Substitutions in a minibinder against an Aeropyrum guanylyltransferase

The target is nucleoside triphosphate:adenosylcobinamide-phosphate guanylyltransferase from Aeropyrum. Its site combines a helix bearing hydrophobic and basic side chains with neighbouring strands and loops rich in charged residues.

Target sequence: MIDCLVMAGGQGARMGFREKPLLSVCGQPMLLRVLSALRMACRRIAIVYSRHTPGVKRLCLSGALGAVECIEGPGSYVKDLRLGFSHISTPLLVAPADMPFLNPHHLNLFIDRALADGASIVNLSLRGRGLTGLSVFKHHRGWWRDVETNGCWALDVDTWEDFRRAGELCGGECTGEGLRLEL

Starting minibinder, 93 residues: METKKYKMNGYDVEVSMKWDEKYEVYNFKLIVINPKGKIYDLEAIVKGFDKENVEIFDLRDGGRKITSMDLDEFEELYDFVKEFAKKFLKENV

Modelled complex:
Amino acid sequence: MIDCLVMAGGQGARMGFREKPLLSVCGQPMLLRVLSALRMACRRIAIVYSRHTPGVKRLCLSGALGAVECIEGPGSYVKDLRLGFSHISTPLLVAPADMPFLNPHHLNLFIDRALADGASIVNLSLRGRGLTGLSVFKHHRGWWRDVETNGCWALDVDTWEDFRRAGELCGGECTGEGLRLEL
Amino acid sequence: METKKYKMNGYDVEVSMKWDEKYEVYNFKLIVINPKGKIYDLEAIVKGFDKENVEIFDLRDGGRKITSMDLDEFEELYDFVKEFAKKFLKENV
């Protein structure tokens, strides 16, 4: 079990400035899909929201997100991340709120791989797309390593094309597959 | 695409910029060399509020999301890009 931080304060700048964590994929807001996976791997979950994500704030204040800690960040990714780091110790899984097919199996494989690595920071990248925003911080600074997968479980929804593709993948291909993390 | 060259706080910057009228943001492409000689190939989406205030909405290095590098390095780079963008927009917009 690892402590986890969800970055949910972004502006959605590549998706028409929509509140991305609350866009529905497969009938459920992406934030809720990410949290569902994290609850099976995380000891503590903190969520950083901002003035750019008022819907996430409302869900936090209402208690609708369950046993999570919600933190209002200044709305800059870097400062939101540093605020999160001051709230939760390493080793820490940092997760974006836009990975709708994240699942406990692949998440635990990535966490185990990252904890065994010598690097201070281990990032997940998706082949052909680059960094997903999923990372394990064993320390706040130091040497880092990128770990690549080709599995659709790691799809981050960054554009409207990504959103459309995510809708086409509903039906379990990415959430129940026996795909292995390529390391 | 027209590029300009600057020196600021021991950094070297080669920059081009494009206004996105639809979302009212500036799209920056920057080659940044820090005082220690490290080179970054950056893309930044920047919102200007009143020429005295800017916000970076997205920052990438080599096409990668800058979300998971060394935090001190990330913060230093972010702060530099923010201050550079502020000065650049004031002088050129």

All structures and outcomes here are predicted rather than measured, so real binding may differ.

The first design is Glu75Val, in the binder's helix, where the glutamate rests against target Val78 and forms a salt bridge with Arg82. Following this substitution, predicted binding is greatly reduced, and the start remains the running best. The model cannot place the binder reliably, so the cause is uncertain; a short, branched, nonpolar side chain may suit neither the helix nor its charged surroundings.

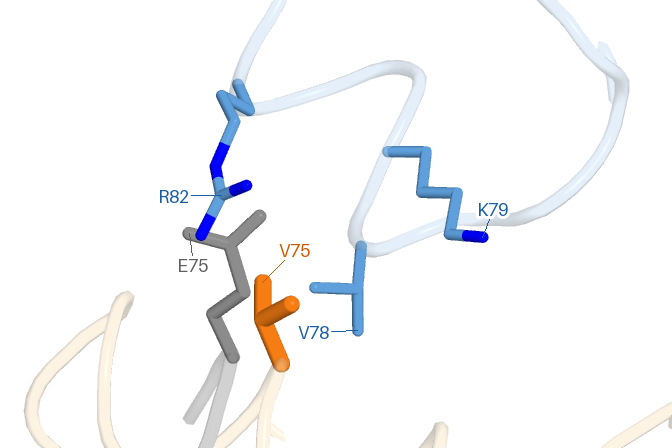
Glu75Val, with the old side chain gray, the new one orange, and target Val78, Lys79 and Arg82 blue. Dashes in these pictures mark polar contacts in a single prediction; the text counts only contacts that most of the models share.

Tyr78Thr replaces a helix tyrosine that hydrogen bonds to target Ser76 and leans on Val78. Versus the running best, it is predicted to bind about equally well and is not kept. Threonine makes no lasting contact, suggesting that the ring contributes little.

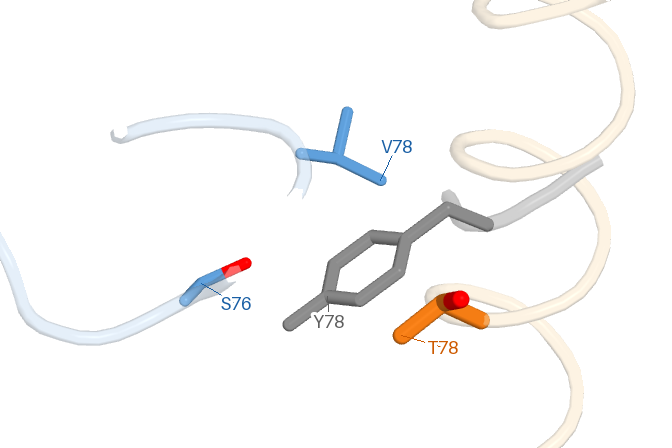
Tyr78Thr beside target Ser76 and Val78.

Leu71Ile alters the start of the helix, which sits against target Leu81, Arg82 and Phe85. The computed verdict is improved binding, making this the running best. Isoleucine keeps those partners, reaches target His140 and Arg141, and forms a backbone hydrogen bond with His140. Branching nearer the backbone probably fits this hollow more closely.

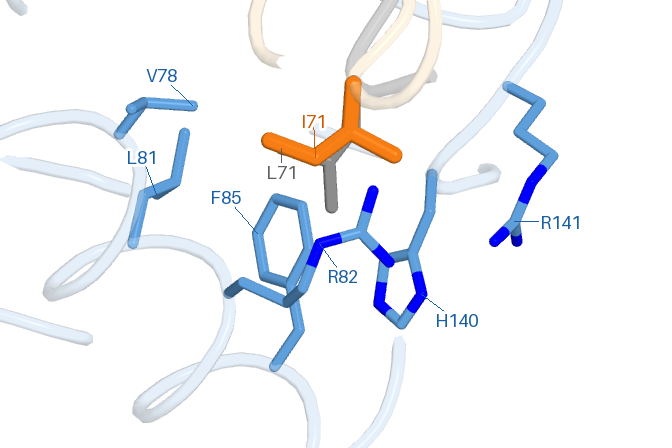
Leu71Ile among target Leu81, Arg82, Phe85, His140 and Arg141.

Lys65Asp reverses the charge of a loop residue that pairs with target Asp98 and Asp156 and hydrogen bonds to the Thr132 backbone. The binder is predicted to be far looser, and lysine stays. No dependable arrangement emerges, but an acid facing two aspartates would plausibly be repelled.

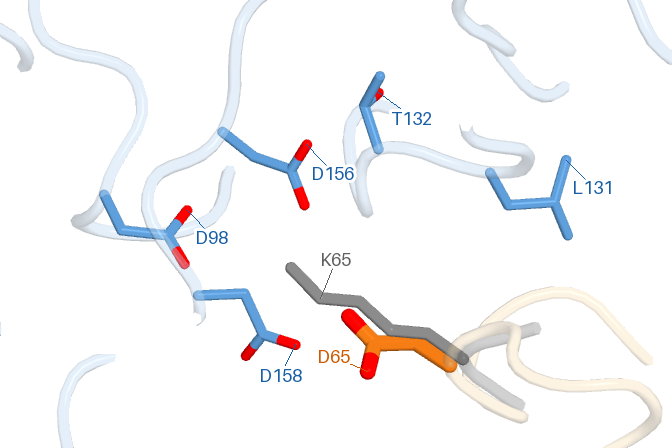
Lys65Asp near target Asp98, Thr132 and Asp156.

Phe74Leu shrinks a helix residue lying against target Tyr77 and Val78. With this substitution, the modelled interaction is reinforced, and it is carried forward. Leucine touches only Val78 in this model. The contacts do not explain the gain, though leucine generally suits helices well.

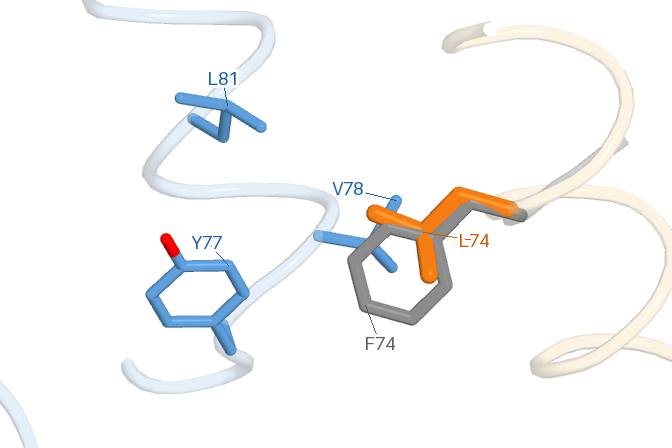
Phe74Leu beside target Tyr77, Val78 and Leu81.

Phe57Ala removes a ring on the fifth strand that contacts target Gln11 and Phe17. Following the change, predicted binding is enhanced, and it joins the running best. Alanine still meets Phe17, while binder Lys47 now reaches both target residues and binder Glu55 hydrogen bonds to Gln11. Removing bulk may let these neighbours approach.

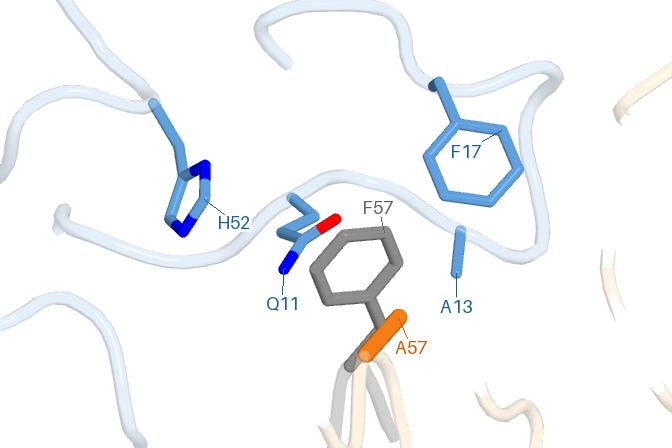
Phe57Ala near target Gln11, Ala13, Phe17 and His52.

Arg60Gln, on the same strand, replaces an arginine that pairs with target Asp158 but lies against the similarly charged Arg14. It is expected to bind as well as the running best and is set aside. Glutamine still touches Arg14 and hydrogen bonds to Asp158, so lost attraction may offset relieved repulsion.

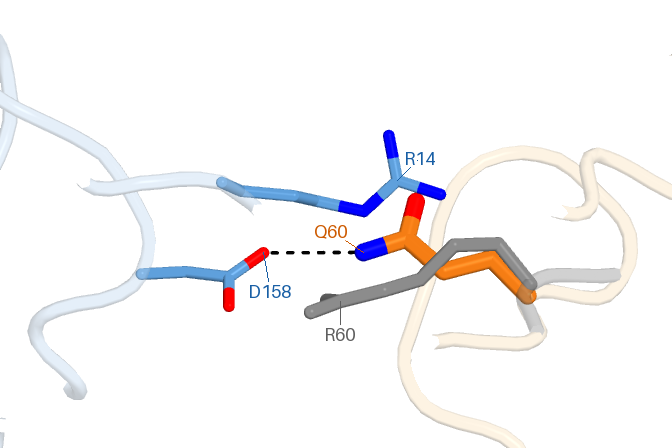
Arg60Gln with target Arg14 and Asp158.

Ile66Met changes a loop residue that only grazes target Tyr77. The predicted verdict is steady binding, and isoleucine stays. Methionine makes equally marginal contact, which probably explains the indifference.

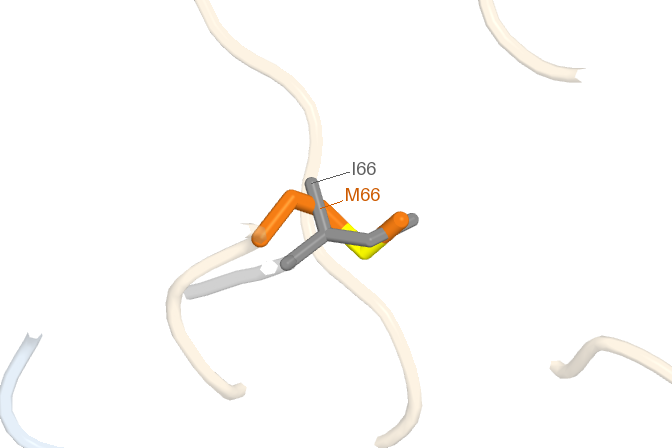
Ile66Met, with no target residue near enough to draw.

Ile45Val trims a fourth-strand residue touching target Ala13 and Arg14. The design is computed to be on par with the running best and is not adopted. Valine holds only Ala13, so the Arg14 contact seems dispensable here.

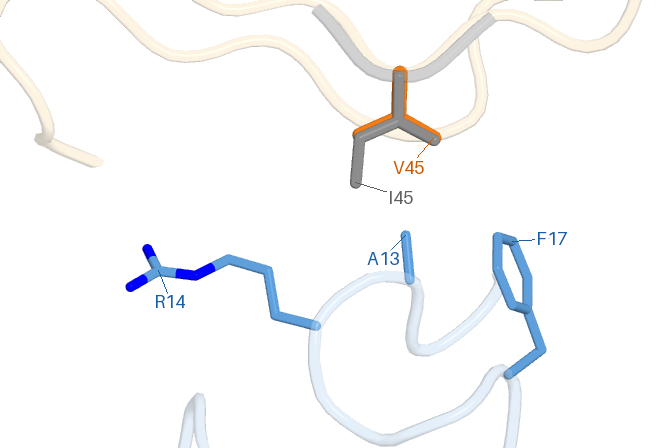
Ile45Val near target Ala13, Arg14 and Phe17.

Next comes Trp19Tyr + Arg60Gln + Ser68Gly. Binder Trp19, on the second strand, has no consistent target partner; Arg60 meets target Arg14 and Asp158; and loop Ser68 touches target Asn123 and makes a backbone hydrogen bond to Trp144. Together they reinforce the predicted interaction, and all three are kept. Tyr19 stays off the interface, Gln60 rests on Arg14, and the Gly68 backbone hydrogen bonds to Asn123. Glycine may let the loop settle, but no single substitution can be credited, and Arg60Gln alone was neutral.

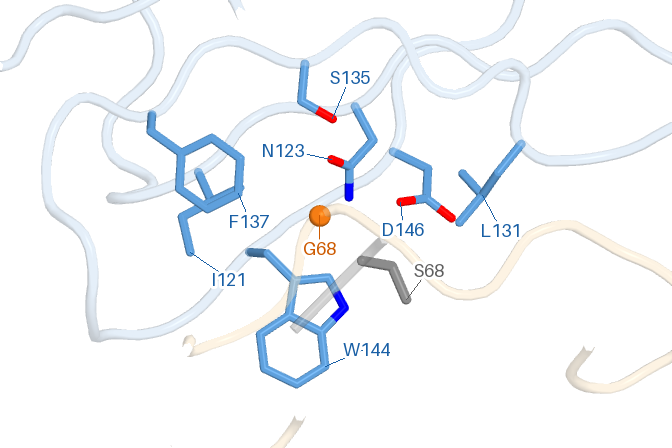
Ser68Gly among target residues including Asn123, Ser135 and Trp144.

Glu73Asp shortens a helix residue resting on target Trp144. Following it, modelled binding is essentially unaltered, and glutamate stays. Aspartate scarcely reaches the ring, suggesting a minor contact.

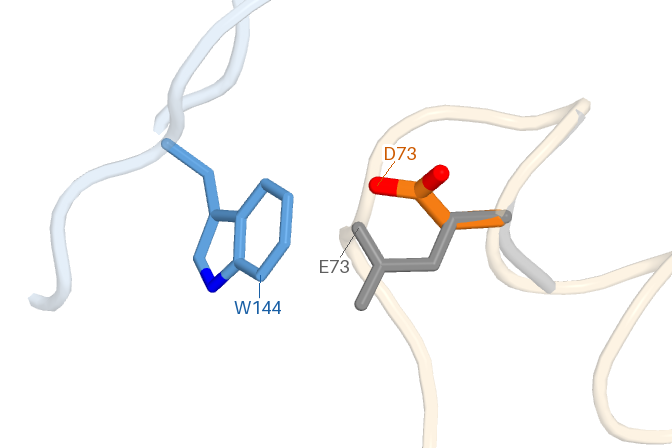
Glu73Asp beside target Trp144.

Glu43Arg + Arg64Glu + Asp72Arg reverses three binder charges. Strand residue Glu43 skims target Arg14, loop Arg64 skims target Arg129 through Leu131, and helix Asp72 pairs with target Arg82 and Arg141. Versus the running best, predicted binding is about equal, and none is kept. Arg43 has no stable contact, Glu64 meets target Gly130, and Arg72 faces like charges. A new salt bridge from binder Asp70 to Arg141 may compensate.

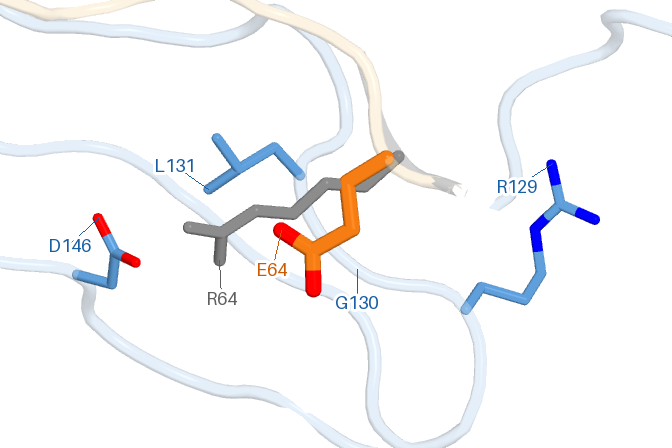
Arg64Glu near target Arg129, Gly130, Leu131 and Asp146.

Asp70Gly + Leu74Trp + Glu75Arg spans the helix and preceding loop. Binder Asp70 touches target Arg141 and Trp144 and hydrogen bonds to the Gly142 backbone, Leu74 meets target Tyr77 and Val78, and Glu75 meets target Val78 and Arg82. The computed verdict is much worse binding, and the set is dropped. Gly70 loses nearly all contact, Trp74 retains only Val78, and Arg75 confronts Arg82. Backbone hydrogen bonds to target Asn123 and His140 also vanish. Repulsion, bulk and a loosened loop could all contribute.

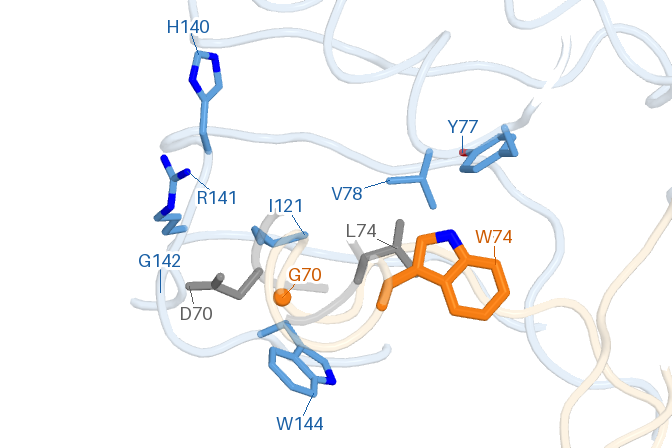
Asp70Gly and Leu74Trp with target Tyr77, Val78, Arg141, Gly142 and Trp144.

Ile56Val trims a fifth-strand residue that just brushes target Gln11. Predicted binding is on par with the running best, which stands. Valine loses that contact, probably too faint to matter.

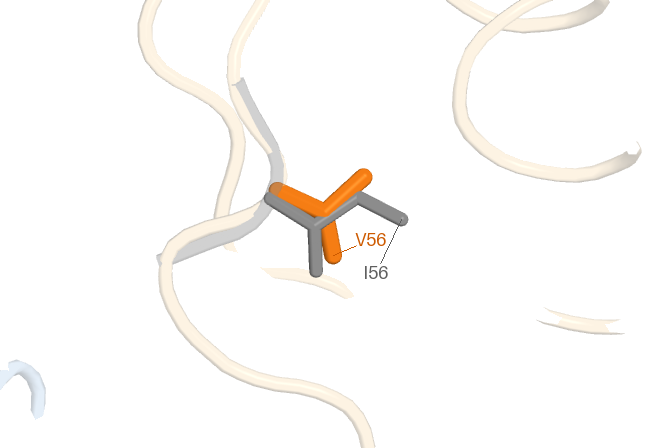
Ile56Val, with no target residue within drawing range.

Glu75Gln neutralizes the helix glutamate facing target Val78 and Arg82. The modelled interaction is undisturbed, and glutamate is retained. Glutamine keeps the Val78 contact without the salt bridge, so the earlier loss with valine may reflect shape or polarity more than charge, although the binder has since changed.

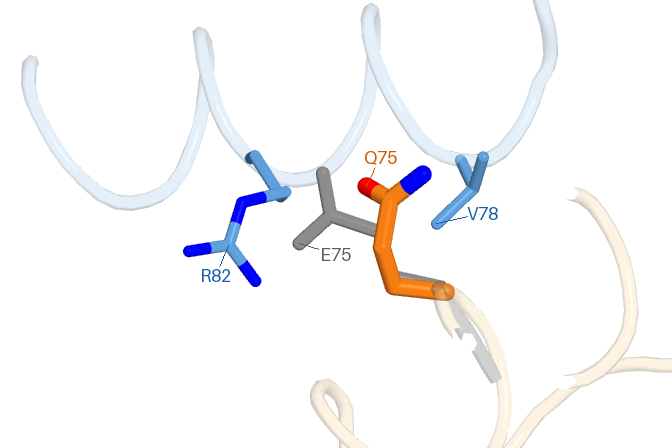
Glu75Gln beside target Val78 and Arg82.

Glu55Asp shortens a fifth-strand acid that hydrogen bonds to target Gln11 and His52 and pairs with Arg51. Following it, expected binding is little altered, and it is not kept. Aspartate reaches only Gln11; the other links may be worth little in competition with water.

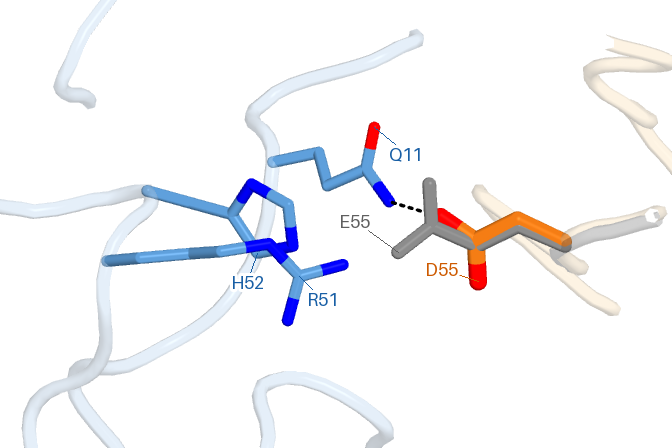
Glu55Asp near target Gln11, Arg51 and His52.

Asp72Ser removes the helix charge paired with target Arg82 and Arg141. It is predicted to bind as well as the running best, which is unchanged. Serine hydrogen bonds to Arg141, and binder Asp70 again picks up a salt bridge to that arginine, perhaps covering the loss.

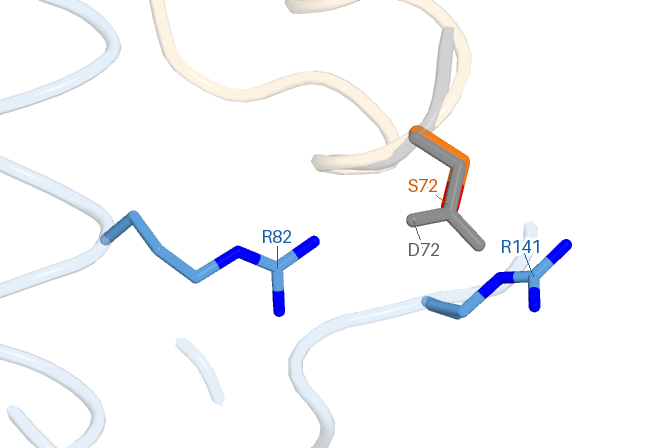
Asp72Ser with target Arg82 and Arg141.

Asp72Trp puts a large ring in place of the same arginine-paired aspartate. The modelled verdict is steady binding, and aspartate stays. Tryptophan lies against target Arg141, which again pairs with binder Asp70, while binder Ile71 loses contact with both arginines. These shifts may roughly cancel.

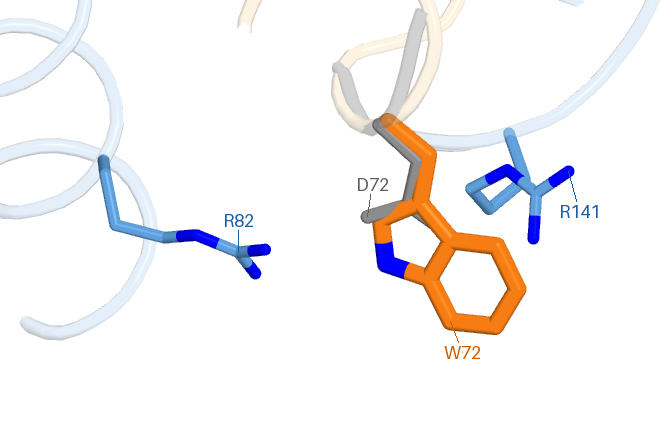
Asp72Trp with target Arg82 and Arg141.

The best design overall carries Trp19Tyr + Phe57Ala + Arg60Gln + Ser68Gly + Leu71Ile + Phe74Leu. It is predicted to bind far better than the start, with a confidently modelled interface.

Final sequence: METKKYKMNGYDVEVSMKYDEKYEVYNFKLIVINPKGKIYDLEAIVKGFDKENVEIADLQDGGRKITGMDIDELEELYDFVKEFAKKFLKENV

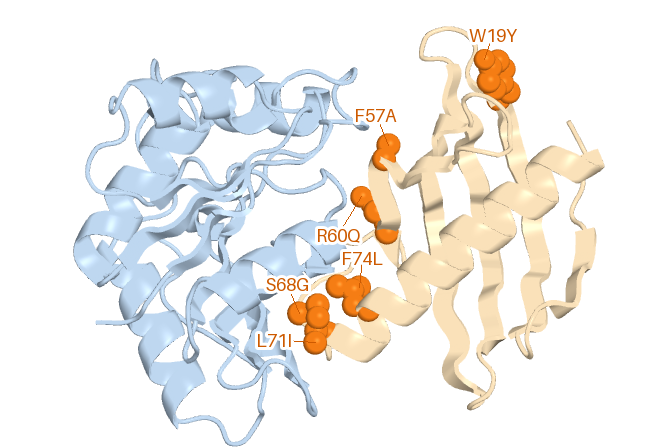
The final complex, with the target pale blue, the binder pale orange, and side chains that differ from the start as orange spheres.

For this target, the predictions favor medium-sized aliphatic side chains on the binder helix: isoleucine at 71 against target Leu81, Phe85 and His140, and leucine at 74 against target Tyr77 and Val78. They favor lysine at binder position 65, facing target Asp98 and Asp156, and a long polar side chain, glutamate or glutamine, at 75. Alanine at 57 appears to leave room around target Gln11 and Phe17. Binder Tyr19, Gln60 and Gly68 are supported only as a group.

Binder position 72 tolerates very different side chains despite its salt bridges, and positions 45, 55, 56, 66, 73 and 78 accept the substitutions tried. The predictions argue against an acid at 65, valine at 75, and the combination of glycine at 70, tryptophan at 74 and arginine at 75.